The target is a CopG family transcriptional regulator from Alphaproteobacteria, possibly a single domain of it: MAKKPTTRTETVFYDVVYEDGSQRSNRRVAAALLEGLDGGEDAVKADIARQDREISEKSGMPPLAIKALKRSGKK

The starting antibody Fv has a heavy chain (HC) and a light chain (LC), each numbered sequentially: VH: QVQLVQSGAEVKKPGASVKVSCKASGYTFLDKDMHWVRQAPGQRPEWMGWIDVEIGYAKYSQKFQDRVNLTRDTSASTVFMELINLRFEDTAIYYCIRSGTPLPWGQGTLVTVSS VL: EIVLTQSPLSLPVTLGQPASISCRSSQDLRNPLGISKLNWFQQRPGQSPRRLIYKASNRESGVPDRFSGSGSGTDFTLRISRVEAEDIGVYYCMQDLQMPFTFGQGTRLEIK

Here is the predicted structure of the unmutated complex.
Amino acid sequence: MAKKPTTRTETVFYDVVYEDGSQRSNRRVAAALLEGLDGGEDAVKADIARQDREISEKSGMPPLAIKALKRSGKK
Amino acid sequence: QVQLVQSGAEVKKPGASVKVSCKASGYTFLDKDMHWVRQAPGQRPEWMGWIDVEIGYAKYSQKFQDRVNLTRDTSASTVFMELINLRFEDTAIYYCIRSGTPLPWGQGTLVTVSS
Amino acid sequence: EIVLTQSPLSLPVTLGQPASISCRSSQDLRNPLGISKLNWFQQRPGQSPRRLIYKASNRESGVPDRFSGSGSGTDFTLRISRVEAEDIGVYYCMQDLQMPFTFGQGTRLEIK
Repeated sequence: MAKKPTTRTETVFYDVVYEDGSQRSNRRVAAALLEGLDGGEDAVKADIARQDREISEKSGMPPLAIKALKRSGKK
Repeated sequence: QVQLVQSGAEVKKPGASVKVSCKASGYTFLDKDMHWVRQAPGQRPEWMGWIDVEIGYAKYSQKFQDRVNLTRDTSASTVFMELINLRFEDTAIYYCIRSGTPLPWGQGTLVTVSS
Repeated sequence: EIVLTQSPLSLPVTLGQPASISCRSSQDLRNPLGISKLNWFQQRPGQSPRRLIYKASNRESGVPDRFSGSGSGTDFTLRISRVEAEDIGVYYCMQDLQMPFTFGQGTRLEIK
């Protein structure tokens, strides 16, 4: 049986608050990362940190610790 | 501190239904989802389903899809598991489990199906 | 669905000695980030299960450091460096990569 129905979104969005109080909204994360007992919190955090490292390589954004994650809302 | 308090033990006849409640406290109810697992005597645990507590959408193991319904009452911080058309093999302890790290379990609800 | 096979199913040990439990998955348990979605649970007699290890090697808060998990992909091990009397019970591996989530058969740890 397929793990994820084809009629569900393949992407979910997160708003991120960093330890310095800065925020970024609508960060894209694959829905498959949410389908664990942990609610995907560690996997989402890791993926957003990966995305941040890619951005930092291009722009010099400091490597800030993530303080909080919140789903931006399901569509 | 996080607590998941389940409703009490139930004795049911085959063909009946049972609805087990799981009242959550010690965290923001809408922030975390809920899983349900059962364990028949002497058997490994068996995952039954999951509910997105914020929106009420649920997914189920195919084995239970036609017989289980997960719901929540957000005003009461409570999740419910209903299992219909009970069979003798549904005799088990039923647990709610909040998603996250750490992974808190409810105390379990024994459901006994006997004639 | 993903099948998890544990060995041994019964593990008599002497207090103070190490113990190891193996779990093999029918499918690779790594998610798209390379994280192995394999958990270890302990169930003491008469109690609900509790999680010891998640993501193959991370200890849950409050779990003694004598418990460790290793492995990736399909082969995993739970190790107890020195068995204590409170460790008696059944140990389950469990995958949370894809629904339905599934458990191994369990390994009963007993004192010789």

Nothing here is tested in the lab, so all structures and changes in binding are computed predictions.

## Round 1

What do HC D33G and HC Y57R do to the starting design?

Predicted binding is improved, and both swaps are kept. HC Y57 rests on target R8, whereas the arginine lies against target A32 and forms a salt bridge with target E35. HC 33 gives up only a faint touch on target R71. The charge pairing plausibly helps, but the pose also shifts, and neither swap is tested alone.

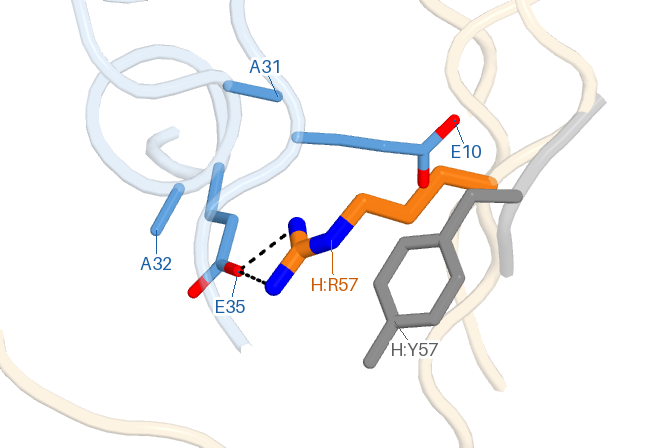
HC Y57R near target E10, A31, A32 and E35, with the old side chain gray, the new one orange and target residues blue. Dashes in these pictures mark polar contacts in a single prediction; a bond that most other predictions lack is treated as absent in the text.

## Round 2

How do HC I55F and LC N39W compare with that design?

They reduce predicted binding. The phenylalanine keeps the isoleucine's contacts with target E10 and V12 and adds A31, while LC 39 only grazes target L37 before and after. HC D52 and E54 lose contacts with target R71, which may outweigh the extra packing.

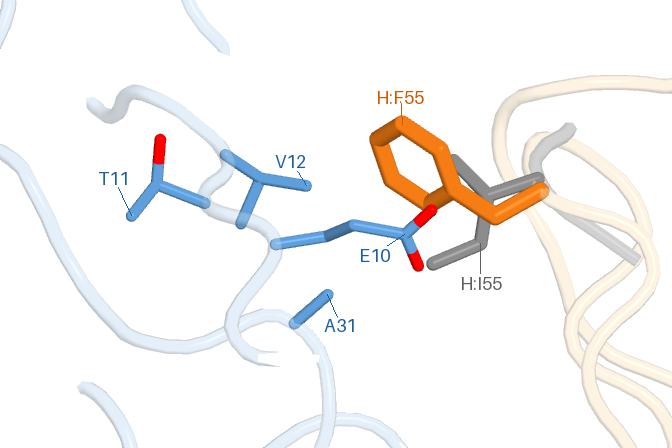
HC I55F beside target E10, T11, V12 and A31.

## Round 3

What follows from HC D52Q, HC L103F and LC F101Y?

Predicted binding is greatly reduced. The model cannot place the antibody reliably, so the new contacts are unknown. The swaps remove the charge that pairs with target R71 and enlarge the side chains against target L37 and G36; any of these could be responsible.

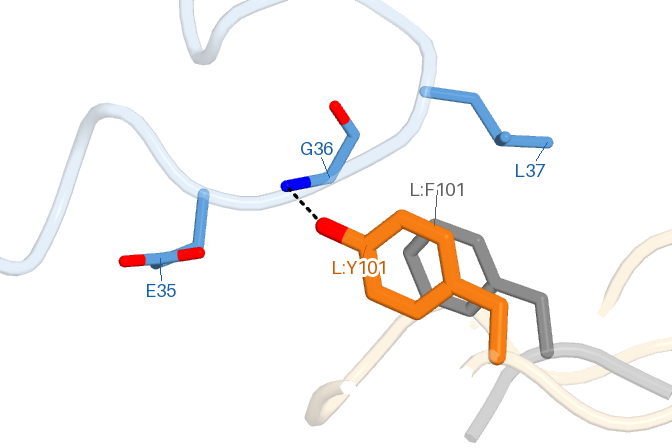
LC F101Y with target E35, G36 and L37.

## Round 4

And with HC L30W, HC E54Y and HC L103W?

Again predicted binding is sharply reduced, and no trustworthy pose emerges. HC L30 has little contact to lose, but HC E54 supplies a salt bridge to target R71, and HC L103 sits against target L37. Lost charge or crowding could explain the result.

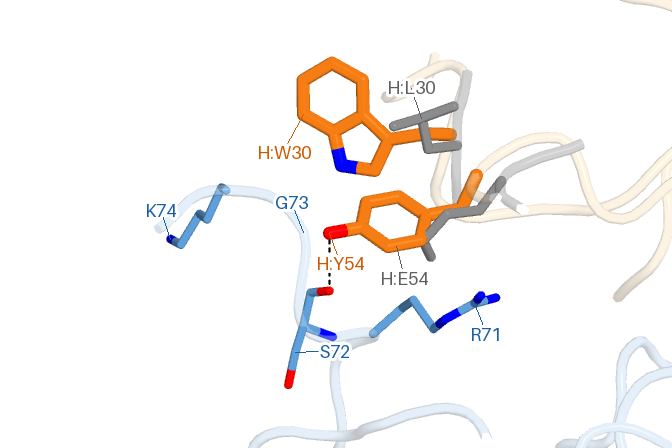
HC E54Y and L30W with target R71, S72, G73 and K74.

## Round 5

How does the design respond to HC I55Y and HC G100D?

The pair reduces predicted binding by a wide margin. The tyrosine adds contact with target A31 and a hydrogen bond to the target T11 backbone. The aspartate retains glycine's backbone bond to target L37, but brings a negative charge against target D38 and near E41, where repulsion is likely.

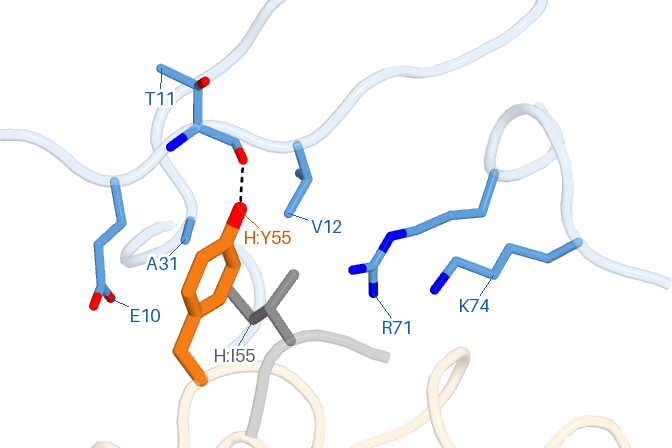
HC I55Y among target E10, T11, V12, A31, R71 and K74.

## Round 6

What about HC L30E, HC L103T and LC F101N?

Predicted binding is reduced. HC 30 loses a marginal contact with target R71, HC 103 largely lets go of target L37, and LC 101 no longer covers target G36. Smaller, polar side chains probably fit this stretch of loop less snugly.

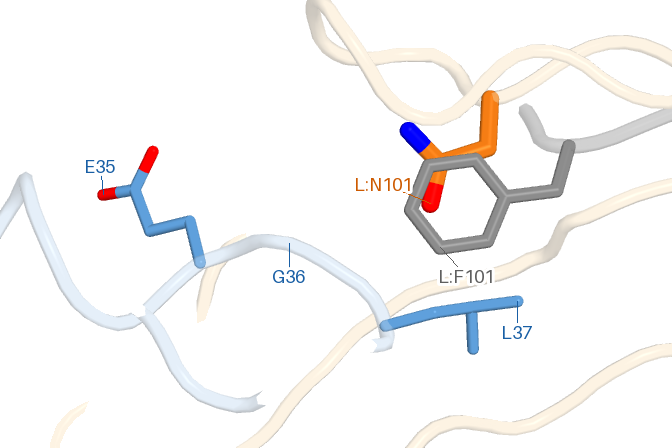
LC F101N beside target E35, G36 and L37.

## Round 7

Where do HC D31H and LC M99L lead?

To improved predicted binding, so this becomes the best design so far. HC 31 trades a salt bridge with target K70 for packing and hydrogen bonds with target E41, one of them backbone to backbone. Histidine should suit that acidic neighbor better than aspartate. LC 99 loosens its contact with target E35 and the pose shifts, so the histidine's share is uncertain.

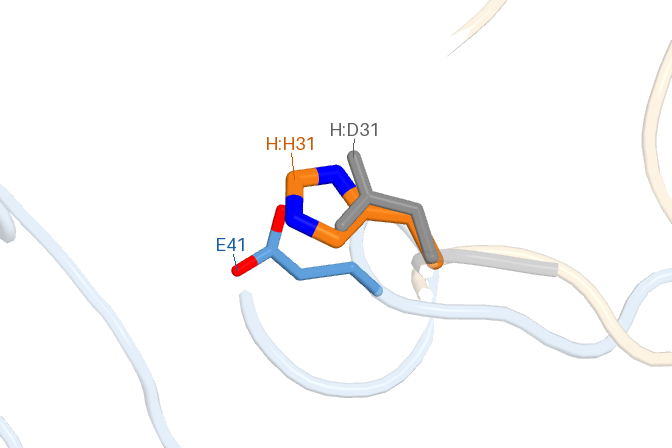
HC D31H next to target E41.

## Round 8

What comes of HC K32Y with HC D52E?

Predicted binding is essentially unchanged, and neither swap is adopted here. HC 32 exchanges a salt bridge with target D42 for packing on target G40, while the longer acid at HC 52 still pairs with target R71. Gains and losses may cancel.

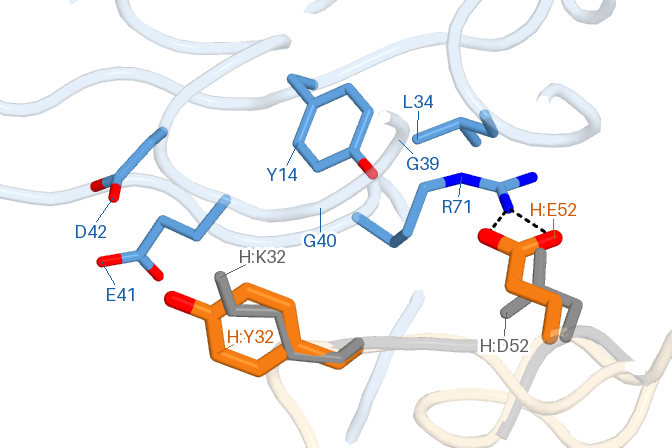
HC K32Y and D52E with target Y14, L34, G39, G40, E41, D42 and R71.

## Round 9

What if HC D52E comes with HC T101P instead?

This time predicted binding is reduced. The bridge to target R71 holds, and proline presses on target D38, which threonine only brushes. However, HC S99 loses its bond to the target G39 backbone, and HC K32 its bridge to target D42. Proline's rigidity may disturb CDR-H3.

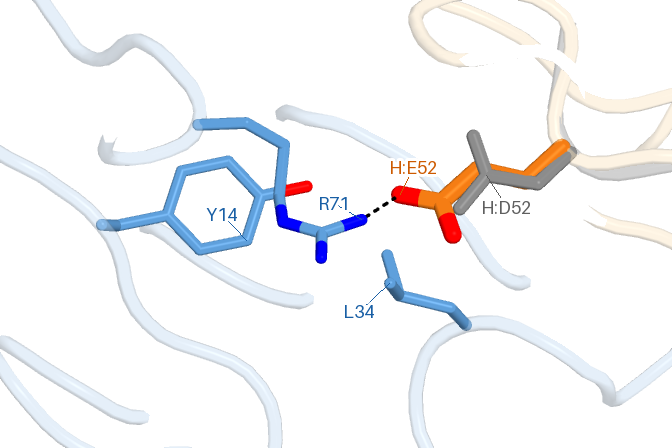
HC D52E with target Y14, L34 and R71.

## Round 10

And HC D52E with HC L103N?

That combination greatly reduces predicted binding. HC 52 again pairs with target R71, but asparagine scarcely reaches target L37, and the bond from HC S99 to target G39 disappears. Since round 8 tolerates the glutamate, losing leucine's hydrophobic contact is the likelier cause.

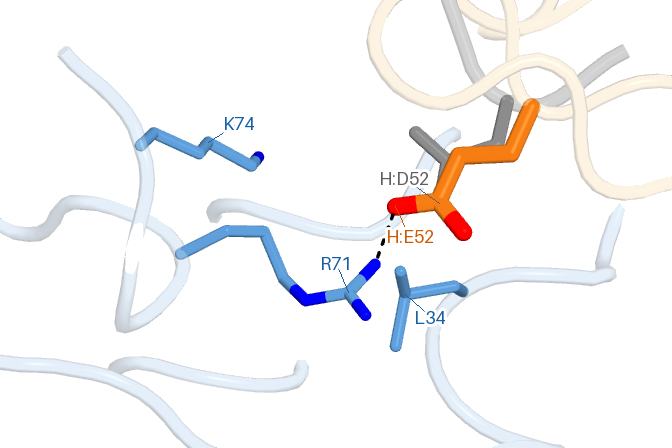
HC D52E with target L34, R71 and K74.

## Round 11

What is the effect of HC G100N and LC L33Y?

Predicted binding is reduced. The asparagine keeps the backbone bond to target L37 and adds one to target D38. LC 33 moves from target R50 to A46 and D47, hydrogen bonding with the latter. Meanwhile HC H31 loses its hold on target E41, perhaps a greater cost than these gains repay.

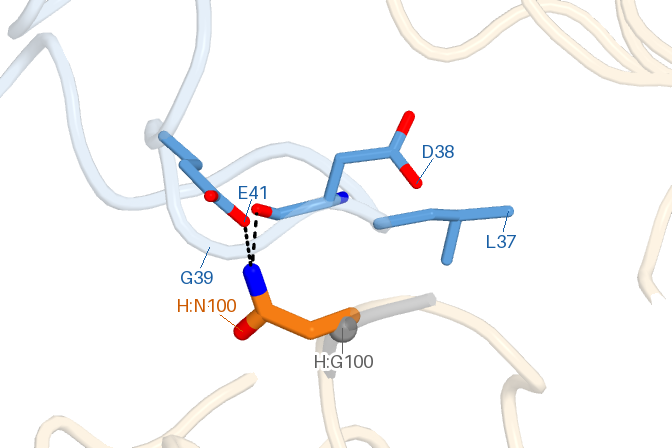
HC G100N with target L37, D38, G39 and E41.

## Round 12

How do HC R57S, HC G100L and LC F101Y fare?

They leave predicted binding much reduced. Serine drops the arginine's salt bridge, by now with target E10, and leucine loses glycine's backbone bond to target L37. The tyrosine gains a bond to the target G36 backbone, but the pose shifts and HC H31 loses its bonds to target E41. The damage may have several sources.

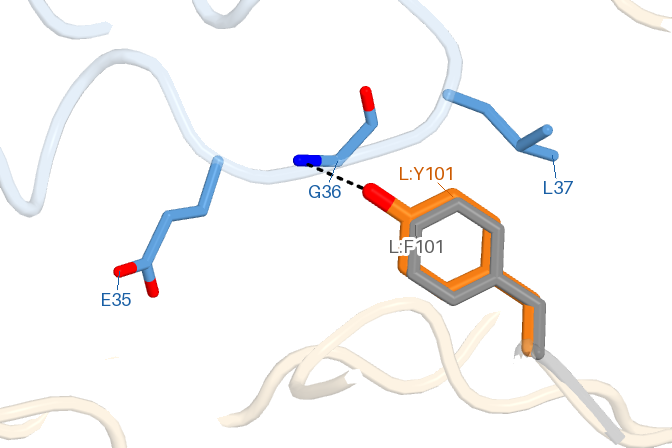
LC F101Y against target E35, G36 and L37.

## Round 13

What happens with HC I55N and HC G100S?

Here predicted binding is heavily reduced. Asparagine gives up most of isoleucine's packing on target R71. Serine preserves the backbone bond to target L37, yet the pose moves and HC H31 parts from target E41. Even a small side chain at HC 100 may be awkward, though HC I55N could also be responsible.

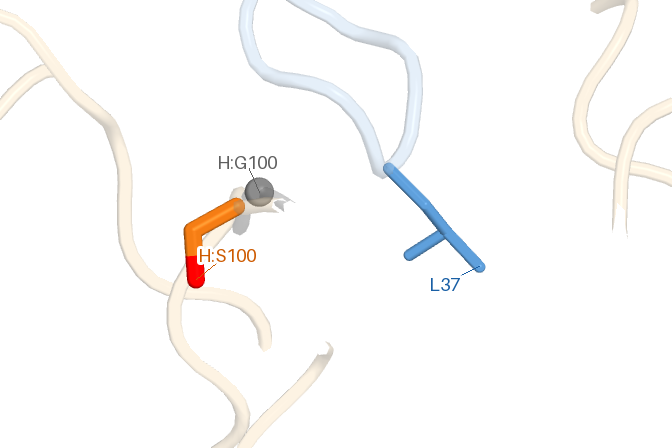
HC G100S beside target L37.

## Round 14

What do HC G100A and LC L33H bring?

They bring reduced predicted binding. Both positions keep their contacts, with the target L37 backbone and target R50 respectively, so these do not explain the drop. Elsewhere, LC F41 loses target L37 and LC D96 loses target G36, hinting that the target loop sits differently.

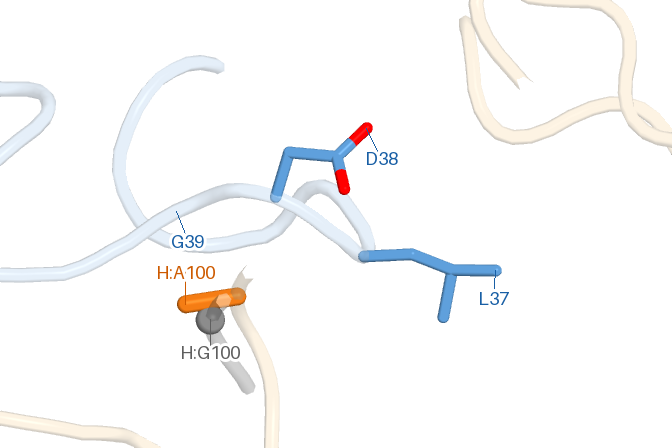
HC G100A with target L37, D38 and G39.

## Round 15

How do HC K32Y, HC E54D and HC T101K work together?

Predicted binding is improved, and all three are carried forward. The tyrosine lies on target G40 and replaces lysine's salt bridge to target D42 with a hydrogen bond. The shorter acid at HC 54 switches from target R71 to K74, while HC 101 still only skims target D38. HC H35 also gains bonds to the backbone of target E35 and G36. No single swap can take the credit.

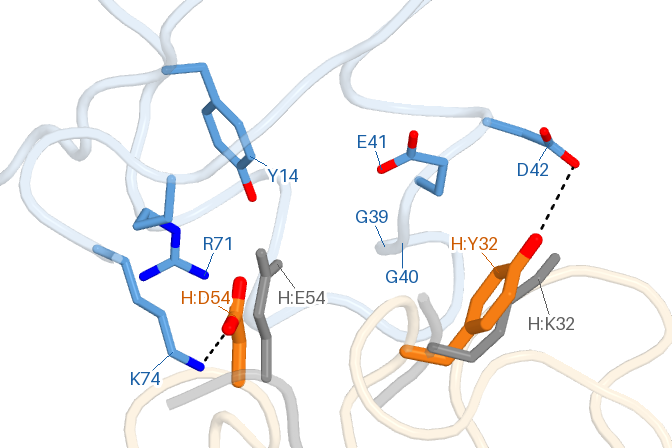
HC E54D and K32Y with target Y14, G39, G40, E41, D42, R71 and K74.

## Round 16

What changes with HC H35N and LC K55Y?

Predicted binding is strongly reduced from the best design so far. Asparagine loses histidine's bonds to the backbone of target E35 and G36, and most of its packing on target L37. LC 55 stays at the fringe of target D38, so the histidine seems the greater loss, although removing a positive charge there may also matter.

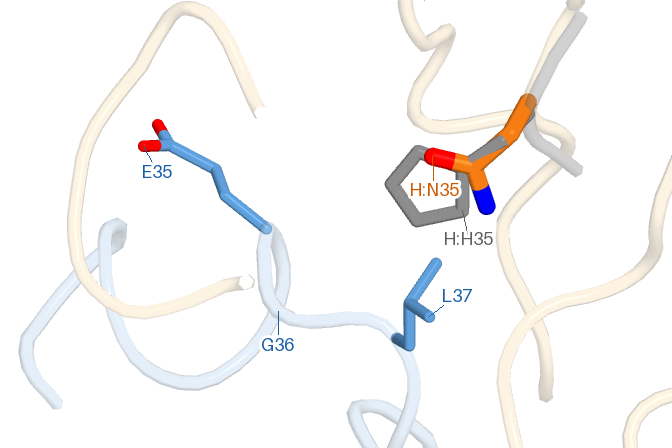
HC H35N beside target E35, G36 and L37.

## What does this target want from a binder?

The best design overall comes from round 15, with predicted binding greatly improved over the start. It carries HC D31H, K32Y, D33G, E54D, Y57R and T101K, plus LC M99L: VH: QVQLVQSGAEVKKPGASVKVSCKASGYTFLHYGMHWVRQAPGQRPEWMGWIDVDIGRAKYSQKFQDRVNLTRDTSASTVFMELINLRFEDTAIYYCIRSGKPLPWGQGTLVTVSS VL: EIVLTQSPLSLPVTLGQPASISCRSSQDLRNPLGISKLNWFQQRPGQSPRRLIYKASNRESGVPDRFSGSGSGTDFTLRISRVEAEDIGVYYCMQDLQLPFTFGQGTRLEIK

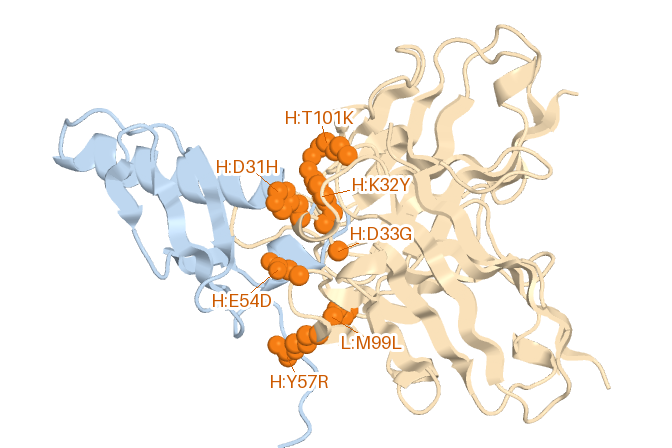
The final complex, with the target pale blue, the binder pale orange and side chains that differ from the start as orange spheres.

The predictions favor a close fit around target L37 and its glycine-rich loop. HC L103, LC F41 and LC M94 give L37 hydrophobic company, and LC F101 covers target E35 and G36. HC H35, S99 and G100 hydrogen bond to the target backbone, while HC H31 and Y32 hold target G40 to D42.

Around that core, they favor complementary charges: acids at HC 52 and 54 for target R71 and K74, and bases at HC 57 and 59 for target E10 and E35. LC K37 and R51 likewise pair with target D38.

They argue against giving HC 100 a side chain, putting aromatic or polar residues at HC 55 or 103, and replacing HC H35 or LC F101. Every such change comes with other swaps, so these cautions are inferences. New contacts often accompany weaker predicted binding when established ones are lost.